Designing a minibinder against an Enterococcus faecalis CHAP domain

An isoleucine offers a branched, hydrophobic side chain amid loops otherwise rich in glycine, serine and charged residues. These loops form the binding site on our target, a CHAP domain-containing protein from Enterococcus faecalis. All structures and binding effects described here come from computation, and none has been measured.

Target sequence: MADTKSNTEKSEKAIKLLADTLGKSINNGECYGLTAYYVEKMGGPQLMGSGKMNAWAIGSDYDWESHGWKVIKNPKPSDLKAGDVINWQGGGKIAISSYGHTGIIQSVEGNNTFKTFEQNAEKGRVSAEYTRKYEDNVITSLVRKIK

Starting binder, a helical protein of 75 residues: NAKLARITNAHREDIRHAQANLPPGASDAEVEAAFQRLRQEMLPRVTKEFELTPAEVKELARLMREAEREMIAQR

Folding the sequences together gives this model.
Amino acid sequence: MADTKSNTEKSEKAIKLLADTLGKSINNGECYGLTAYYVEKMGGPQLMGSGKMNAWAIGSDYDWESHGWKVIKNPKPSDLKAGDVINWQGGGKIAISSYGHTGIIQSVEGNNTFKTFEQNAEKGRVSAEYTRKYEDNVITSLVRKIK
Amino acid sequence: NAKLARITNAHREDIRHAQANLPPGASDAEVEAAFQRLRQEMLPRVTKEFELTPAEVKELARLMREAEREMIAQR
């Protein structure tokens, strides 16, 4: 189906889902908790309670394809799309913690800049919006719902 | 200082996870040692990454130790 209205409704659902979390502490108040909530609501695997804990490893820790999601490892700037779960390697500017960081891409803005929904970053342990810049070798994976 | 607060928050995340991964019977001293190792690993990295001044490093170390003590006290 190439119905532009149907694709717009799916995008609007994802954005509304995440916009409704703004200012609230989702699950455990950590970045993983926001991503787990999003993935659950969009029909993906259970992330919290799985025995896995590292945000940088989210793309590798689950059988995403069996749930209708695609994983893009070590993505290039052109790979980023709205709705993607984005996962960062720890020990950098975005993910200062050794456990890494995760969030969801809201929009791609050009000039290697994109907006996200994230939790437990500069704005504290609540869901919030951020503006990020792509950098080589800091994003471990994107996880994208296909079906 | 928003920069130092971000780094301290990340340290809180690291020590929270480290405590959760310790055996149930770990002593306060064992917990403190684990937290200190994480601080000693993070400090030089963030000093370089964020180009911290000596005064900022001193204040950051104070903030990190305070977060560690708070977590021990809540055990």

The isoleucine is the target's Ile96, and the binder approaches it with its first and second helices. Every mutation is in the binder. Each mutant is made from, and compared with, the best design so far, called the template.

1. Q: Would a mutant with Arg6 to Gln, Arg16 to Glu and Met42 to Tyr be preferred over the template? A: No, it is predicted to bind far worse, and it has no reliable placement on the target. In the template, first-helix Arg6 and Arg16 form salt bridges with the target's Glu122 and Glu30, while second-helix Met42 rests against Ile96. Removing both positive charges, and putting an acid near Glu30, may be the problem, though the three mutations cannot be separated here.

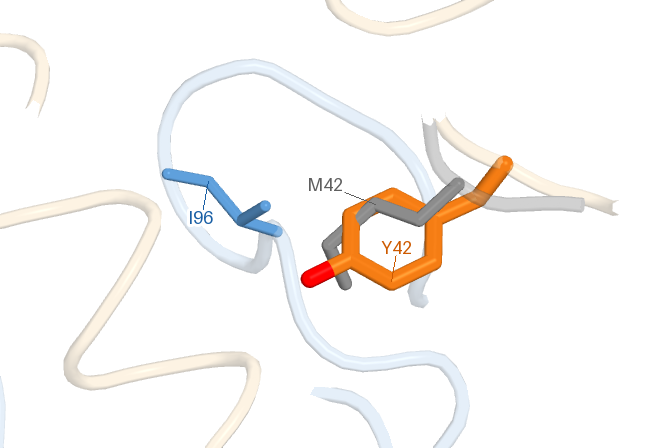
Met42 to Tyr beside target Ile96, with the mutant laid onto the template's pose, the old side chain gray, the new one orange and target residues blue. In every panel, a dashed line is a polar contact in that particular model; the text follows the consensus of the predictions, so the two can differ.

2. Q: Does Arg45 to Ile make the binder stick better? A: No, predicted binding is worse. From the second helix, Arg45 lies against the target's Gly91 and hydrogen-bonds to the backbone of Gly91 and Ile96. Isoleucine has no side-chain donor for those bonds, which may explain why the mutant's position becomes uncertain.

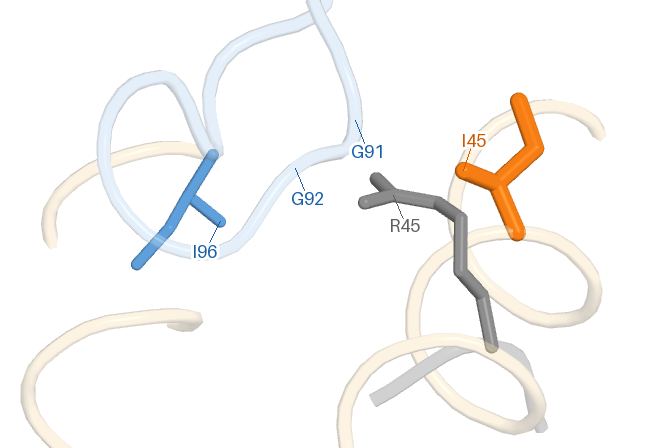
Arg45 to Ile, with target Gly91, Gly92 and Ile96.

3. Q: How do Asp14 to Arg, Arg45 to Ala and Glu49 to Leu alter the interaction? A: It is greatly diminished in the prediction, with no dependable pose. First-helix Asp14 hydrogen-bonds to the target's Ser97 and the backbone of Ser98, and second-helix Glu49 lies against the target's Lys93. The mutant gives up both acids along with Arg45's backbone bonds, so several losses may add up.

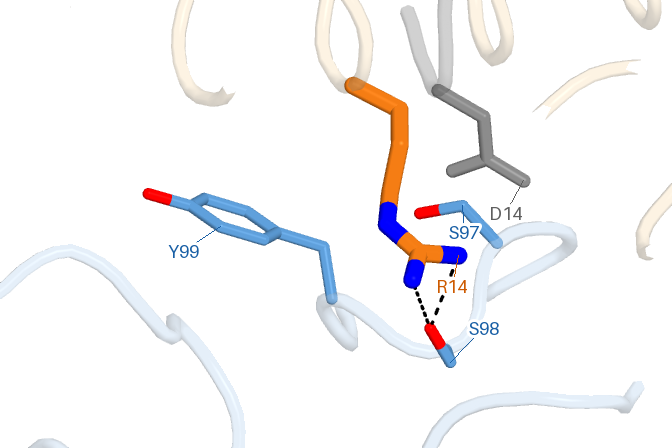
Asp14 to Arg, with target Ser97, Ser98 and Tyr99.

4. Q: Is a mutant with Ala10 to Met, Glu13 to Ala and Met42 to Leu at least as good as the template? A: No, it is predicted to fall far short, and its placement is unresolved. First-helix Ala10 sits against the target's Ile96 and Ser97, where methionine may be too large. Alanine at 13 cannot keep the hydrogen bond to the target's Asn120, and leucine changes the shape offered to Ile96. Any of these could contribute.

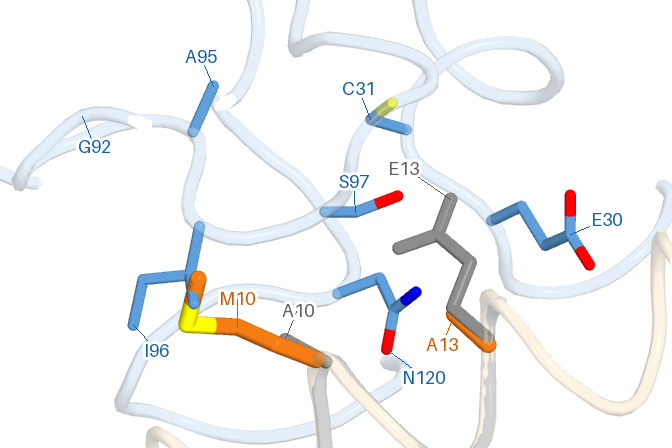
Ala10 to Met and Glu13 to Ala laid onto the template's pose, with target residues including Glu30, Ile96, Ser97 and Asn120.

5. Q: What is the effect of Arg6 to His, His11 to Phe and Met42 to Tyr? A: Favourable: predicted binding improves, and this becomes the template. His6 gives up arginine's salt bridge to the target's Glu122 and backbone bond to Lys93, but nestles against Ile96, Ala121 and Glu122. Tyr42 keeps the contact with Ile96, while position 11 makes no steady target contact before or after. Elsewhere, binder Asn9 meets the target's Arg125, and binder Asn21 hydrogen-bonds to Tyr99. Rings may suit the surface around Ile96, though no single mutation can take the credit. Evidently neither Tyr42 nor losing Arg6 must be harmful, despite mutant 1.

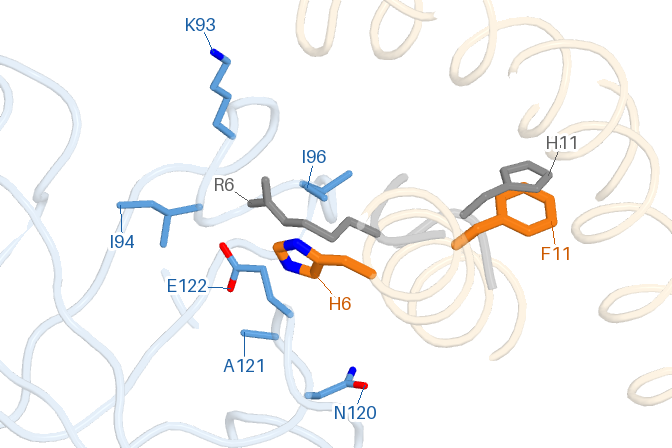
Arg6 to His and His11 to Phe, with target residues including Ile96, Ala121 and Glu122.

6. Q: Would Glu13 to Leu, Asp14 to Glu and His17 to Glu be preferred over the template? A: No, the template is predicted to bind far better. Along the first helix, Leu13 leaves the target's Glu30 for Tyr99. Glu14 trades a hydrogen bond with Ser97 for one with the Ser98 side chain, and Glu17 bonds to Tyr99 but loses histidine's contact with the target's Met53. Binder Asn9 shifts from Arg125 to Asn120, Ala10 loses Ser97, and Asn21 loses Tyr99. New hydrogen bonds apparently do not make up for the disturbed fit.

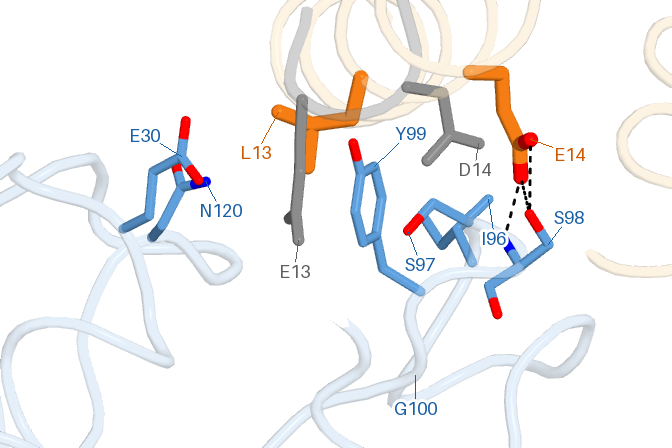
Asp14 to Glu and Glu13 to Leu, with target residues including Glu30, Ser97, Ser98 and Tyr99.

7. Q: Do Glu13 to Lys, Leu38 to Val and Glu49 to Asp make the binder stick better? A: Yes, predicted binding improves, and all three are carried forward. Glu13 held a negative charge near the target's Glu30, whereas Lys13 forms a salt bridge with it and lies against Tyr99. Asp49 retains the contact with the target's Lys93, and second-helix position 38 stays off the interface. Binder Asn9 loses Arg125, and Asp14 loses its Ser97 hydrogen bond and Tyr99 contact. Turning repulsion into attraction is the likeliest benefit, but it is not tested alone.

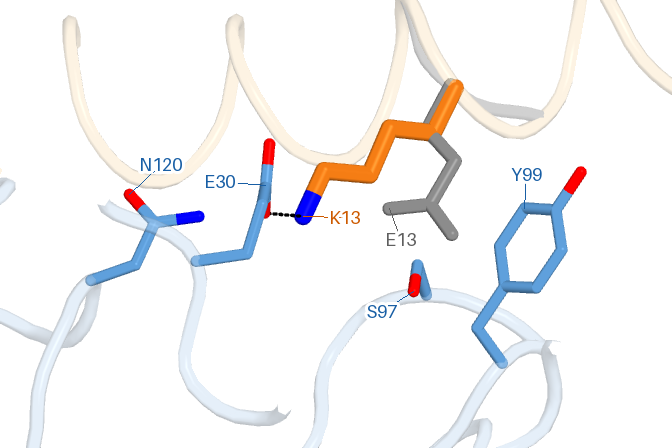
Glu13 to Lys, with the old binder laid onto the new pose, beside target Glu30, Ser97, Tyr99 and Asn120.

8. Q: How does Ala55 to Gly alter the interaction? A: It is predicted to be enhanced, and Gly55 joins the template. Neither residue at this third-helix position makes steady contact with the target, although binder Lys13 now also touches the target's Ser97. A small adjustment of the helices is possible, but the contacts do not really explain the gain.

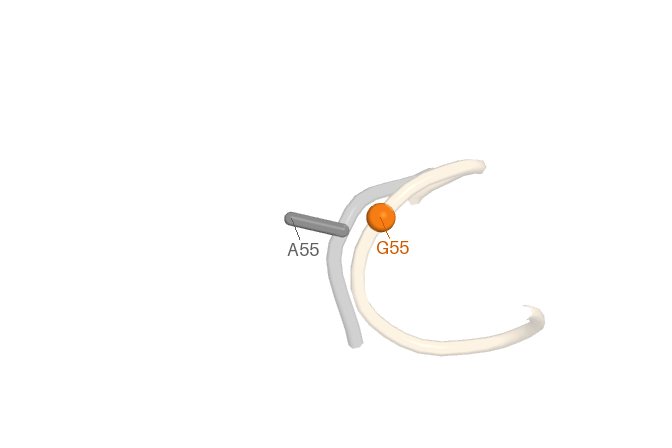
Ala55 to Gly, with no target residue close enough to be drawn.

9. Q: Does Arg45 to Val at least match the template? A: No, it falls far short in the prediction, with no trustworthy pose. Like isoleucine, valine is branched and nonpolar. It lacks both the reach and the donors that arginine uses to hold the target's backbone at Gly91 and Ile96.

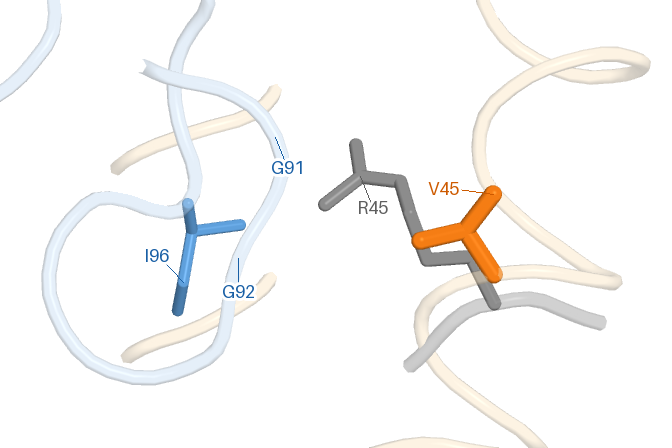
Arg45 to Val, with target Gly91, Gly92 and Ile96.

10. Q: What is the effect of Lys58 to Glu? A: Strongly unfavourable: predicted binding suffers. Position 58, in the third helix, has no steady target contact with either side chain, and the only contact lost is between binder Lys13 and the target's Ser97. The charge reversal may act indirectly, but the contacts leave so large a drop unexplained.

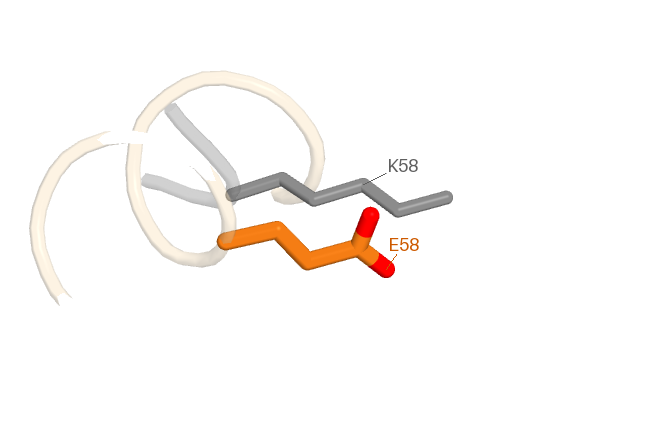
Lys58 to Glu, with no target residue near enough to appear.

11. Q: Would Ala10 to Pro be preferred over the template? A: No, it is expected to bind far worse. Pro10 still touches the target's Ile96 and Ser97, and binder Asp14 regains its hydrogen bond to Ser97. However, binder Asn9 loses its bond to Asn120, and Lys13 leaves Ser97. Proline lacks the backbone NH that a helix needs, so it probably distorts this stretch and displaces its neighbours.

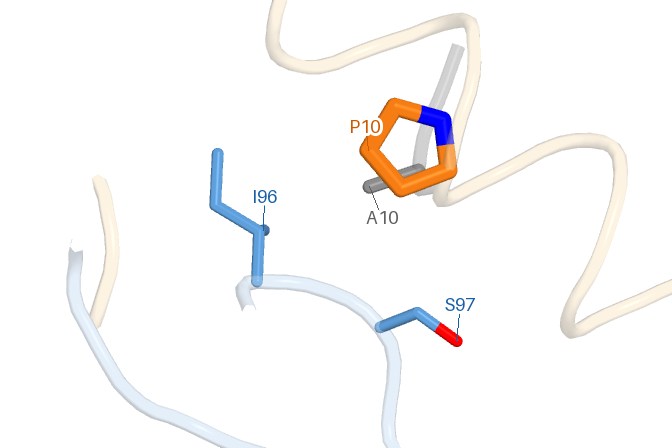
Ala10 to Pro, with target Ile96 and Ser97.

12. Q: Do Ala10 to His, Asp14 to His and His17 to Tyr make the binder stick better? A: No, predicted binding is far worse, and the complex has no settled arrangement. In the template, Ala10 fits against the target's Ile96 and Ser97, Asp14 hydrogen-bonds to Ser98, and His17 hydrogen-bonds to Tyr99. Enlarging all three on one helical face plausibly crowds the loop, though the blame cannot be divided.

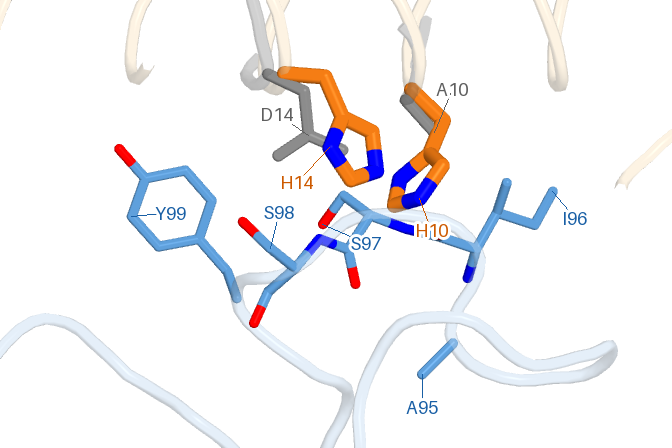
Asp14 to His and Ala10 to His laid onto the template's pose, with target Ala95 through Tyr99.

13. Q: How do Gln36 to Glu, Lys58 to Glu and Gln74 to Ala alter the interaction? A: It is predicted to be diminished. Position 36 in the second helix and positions 58 and 74 in the third make no steady target contact, before or after. Glu58 is also unfavourable alone and may be responsible, but the contacts offer no explanation.

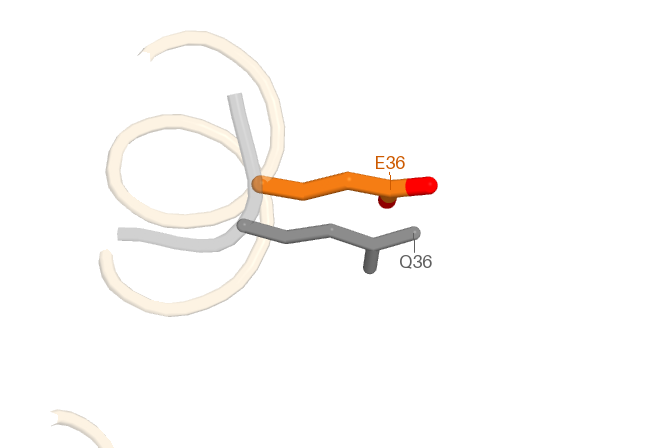
Gln36 to Glu, with no target residue close enough to be shown.

14. Q: Is a mutant with Arg45 to Met, Val46 to Thr and Phe50 to Ser at least as good as the template? A: No, it is predicted to fall far short, and cannot be placed with any certainty. Methionine is long but cannot reproduce Arg45's bonds to the target backbone. In the same helix, Val46 only grazes the target's Ile96, while Phe50 covers Ile96 and Lys93. Serine removes that aromatic cover, so both polar and hydrophobic contacts probably suffer.

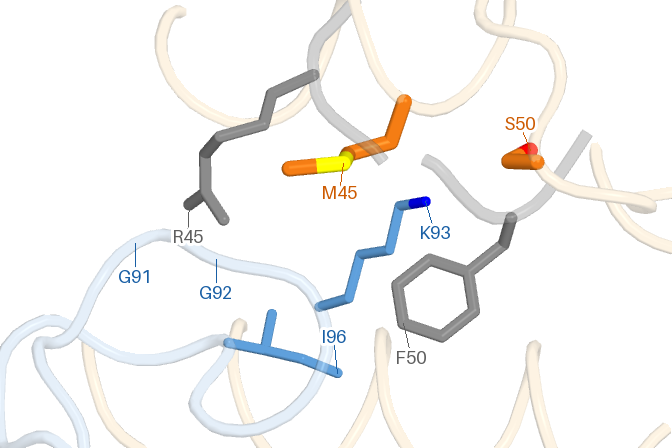
Arg45 to Met and Phe50 to Ser laid onto the template's pose, with target Gly91, Gly92, Lys93 and Ile96.

15. Q: What is the effect of Tyr42 to Leu? A: Strongly unfavourable: predicted binding suffers and the pose becomes doubtful. Tyr42 rests against the target's Ile96, and being hydrophobic is evidently not enough to replace it. Tyrosine and the original methionine both reach farther than leucine, which also appears in mutant 4, so length or shape may matter.

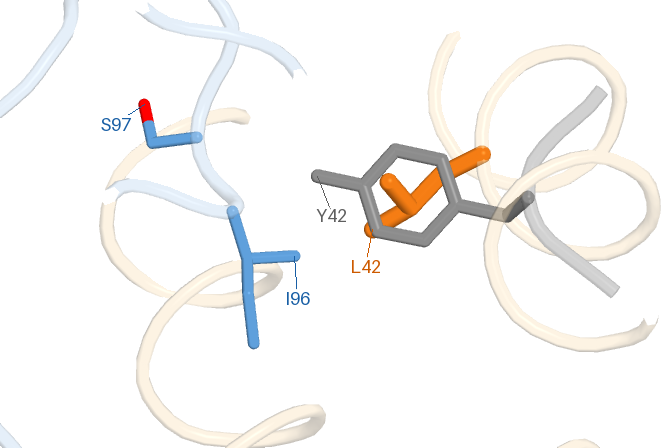
Tyr42 to Leu, with target Ile96 and Ser97.

16. Q: Would Asn9 to Phe, Ala10 to Val and Val46 to Ile be preferred over the template? A: No, the template is predicted to bind far better, and the mutant finds no convincing pose. Phenylalanine cannot keep first-helix Asn9's hydrogen bond to the target's Asn120. The other two mutations add bulk near the target's Ile96, perhaps more than fits, but their separate effects are unknown.

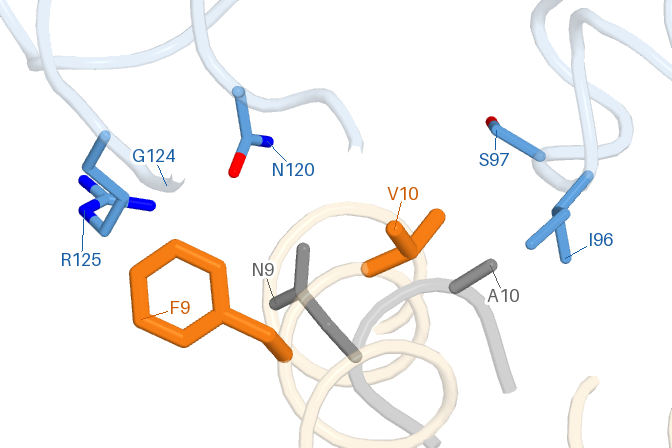
Ala10 to Val and Asn9 to Phe, with target residues including Ile96, Ser97, Asn120 and Arg125.

17. Q: Does Arg45 to Gly make the binder stick better? A: No, predicted binding is far worse, with the placement again unclear. Glycine removes the side chain that bonds to the target's Gly91 and Ile96, and may also loosen the helix. Since large and small replacements all fare poorly, arginine's hydrogen bonding is probably what counts.

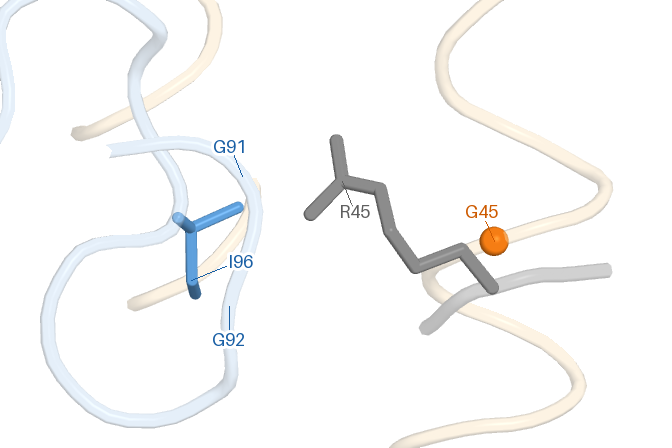
Arg45 to Gly, with target Gly91, Gly92 and Ile96.

18. Q: How does Ala10 to Tyr alter the interaction? A: It is predicted to be greatly diminished. Tyr10 keeps the contacts with the target's Ile96 and Ser97 and adds a hydrogen bond to the backbone of Asn120. Yet binder Lys13 loses Ser97, and Arg45 loses its bond to Gly91. The large ring seems to win its own bond at the expense of the surrounding fit.

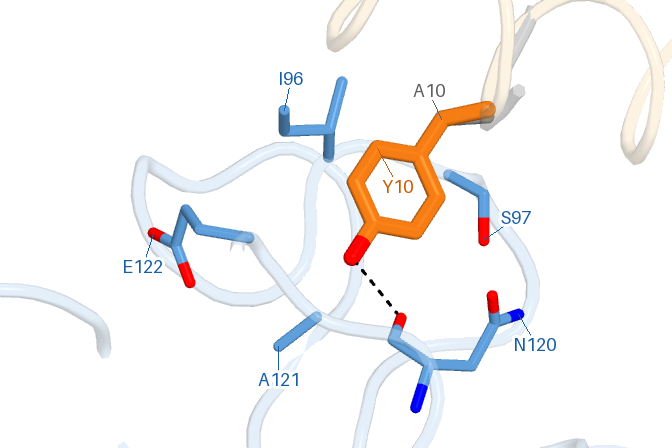
Ala10 to Tyr, with target residues including Ile96, Ser97 and Asn120.

The best design overall is mutant 8, which has a confidently modelled interface and is predicted to bind far better than the starting binder. It carries Arg6 to His, His11 to Phe, Glu13 to Lys, Leu38 to Val, Met42 to Tyr, Glu49 to Asp and Ala55 to Gly.

Final sequence: NAKLAHITNAFRKDIRHAQANLPPGASDAEVEAAFQRVRQEYLPRVTKDFELTPGEVKELARLMREAEREMIAQR

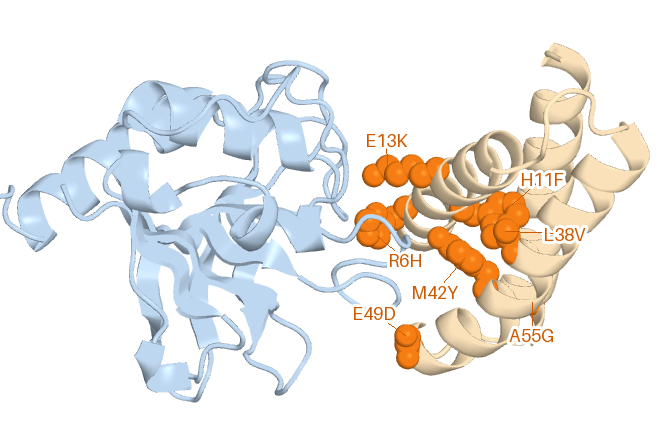
The whole final complex, with the target pale blue, the binder pale orange and side chains that differ from the start as orange spheres.

What does this target want from a binder? The predictions favour a close-fitting surround for its Ile96, made of rings at binder positions 6, 42 and 50 and a small alanine at 10. They favour arginine at 45 to hydrogen-bond to the target's loop backbone. The evidence from single mutations is clearest for Ala10, Tyr42 and Arg45.

Around this centre, with less certainty because these positions change only in groups, the predictions favour lysine at 13 opposite the target's Glu30 and an acid at 49 beside its Lys93. They also favour retaining the polar Asn9, Asp14 and His17, which bond to the target's Asn120, Ser98 and Tyr99 respectively.

They disfavour replacing Arg45, putting proline or bulk at 10, and using leucine at 42. Away from the interface, they prefer Gly55 to alanine and Lys58 to glutamate, for reasons the contacts do not reveal.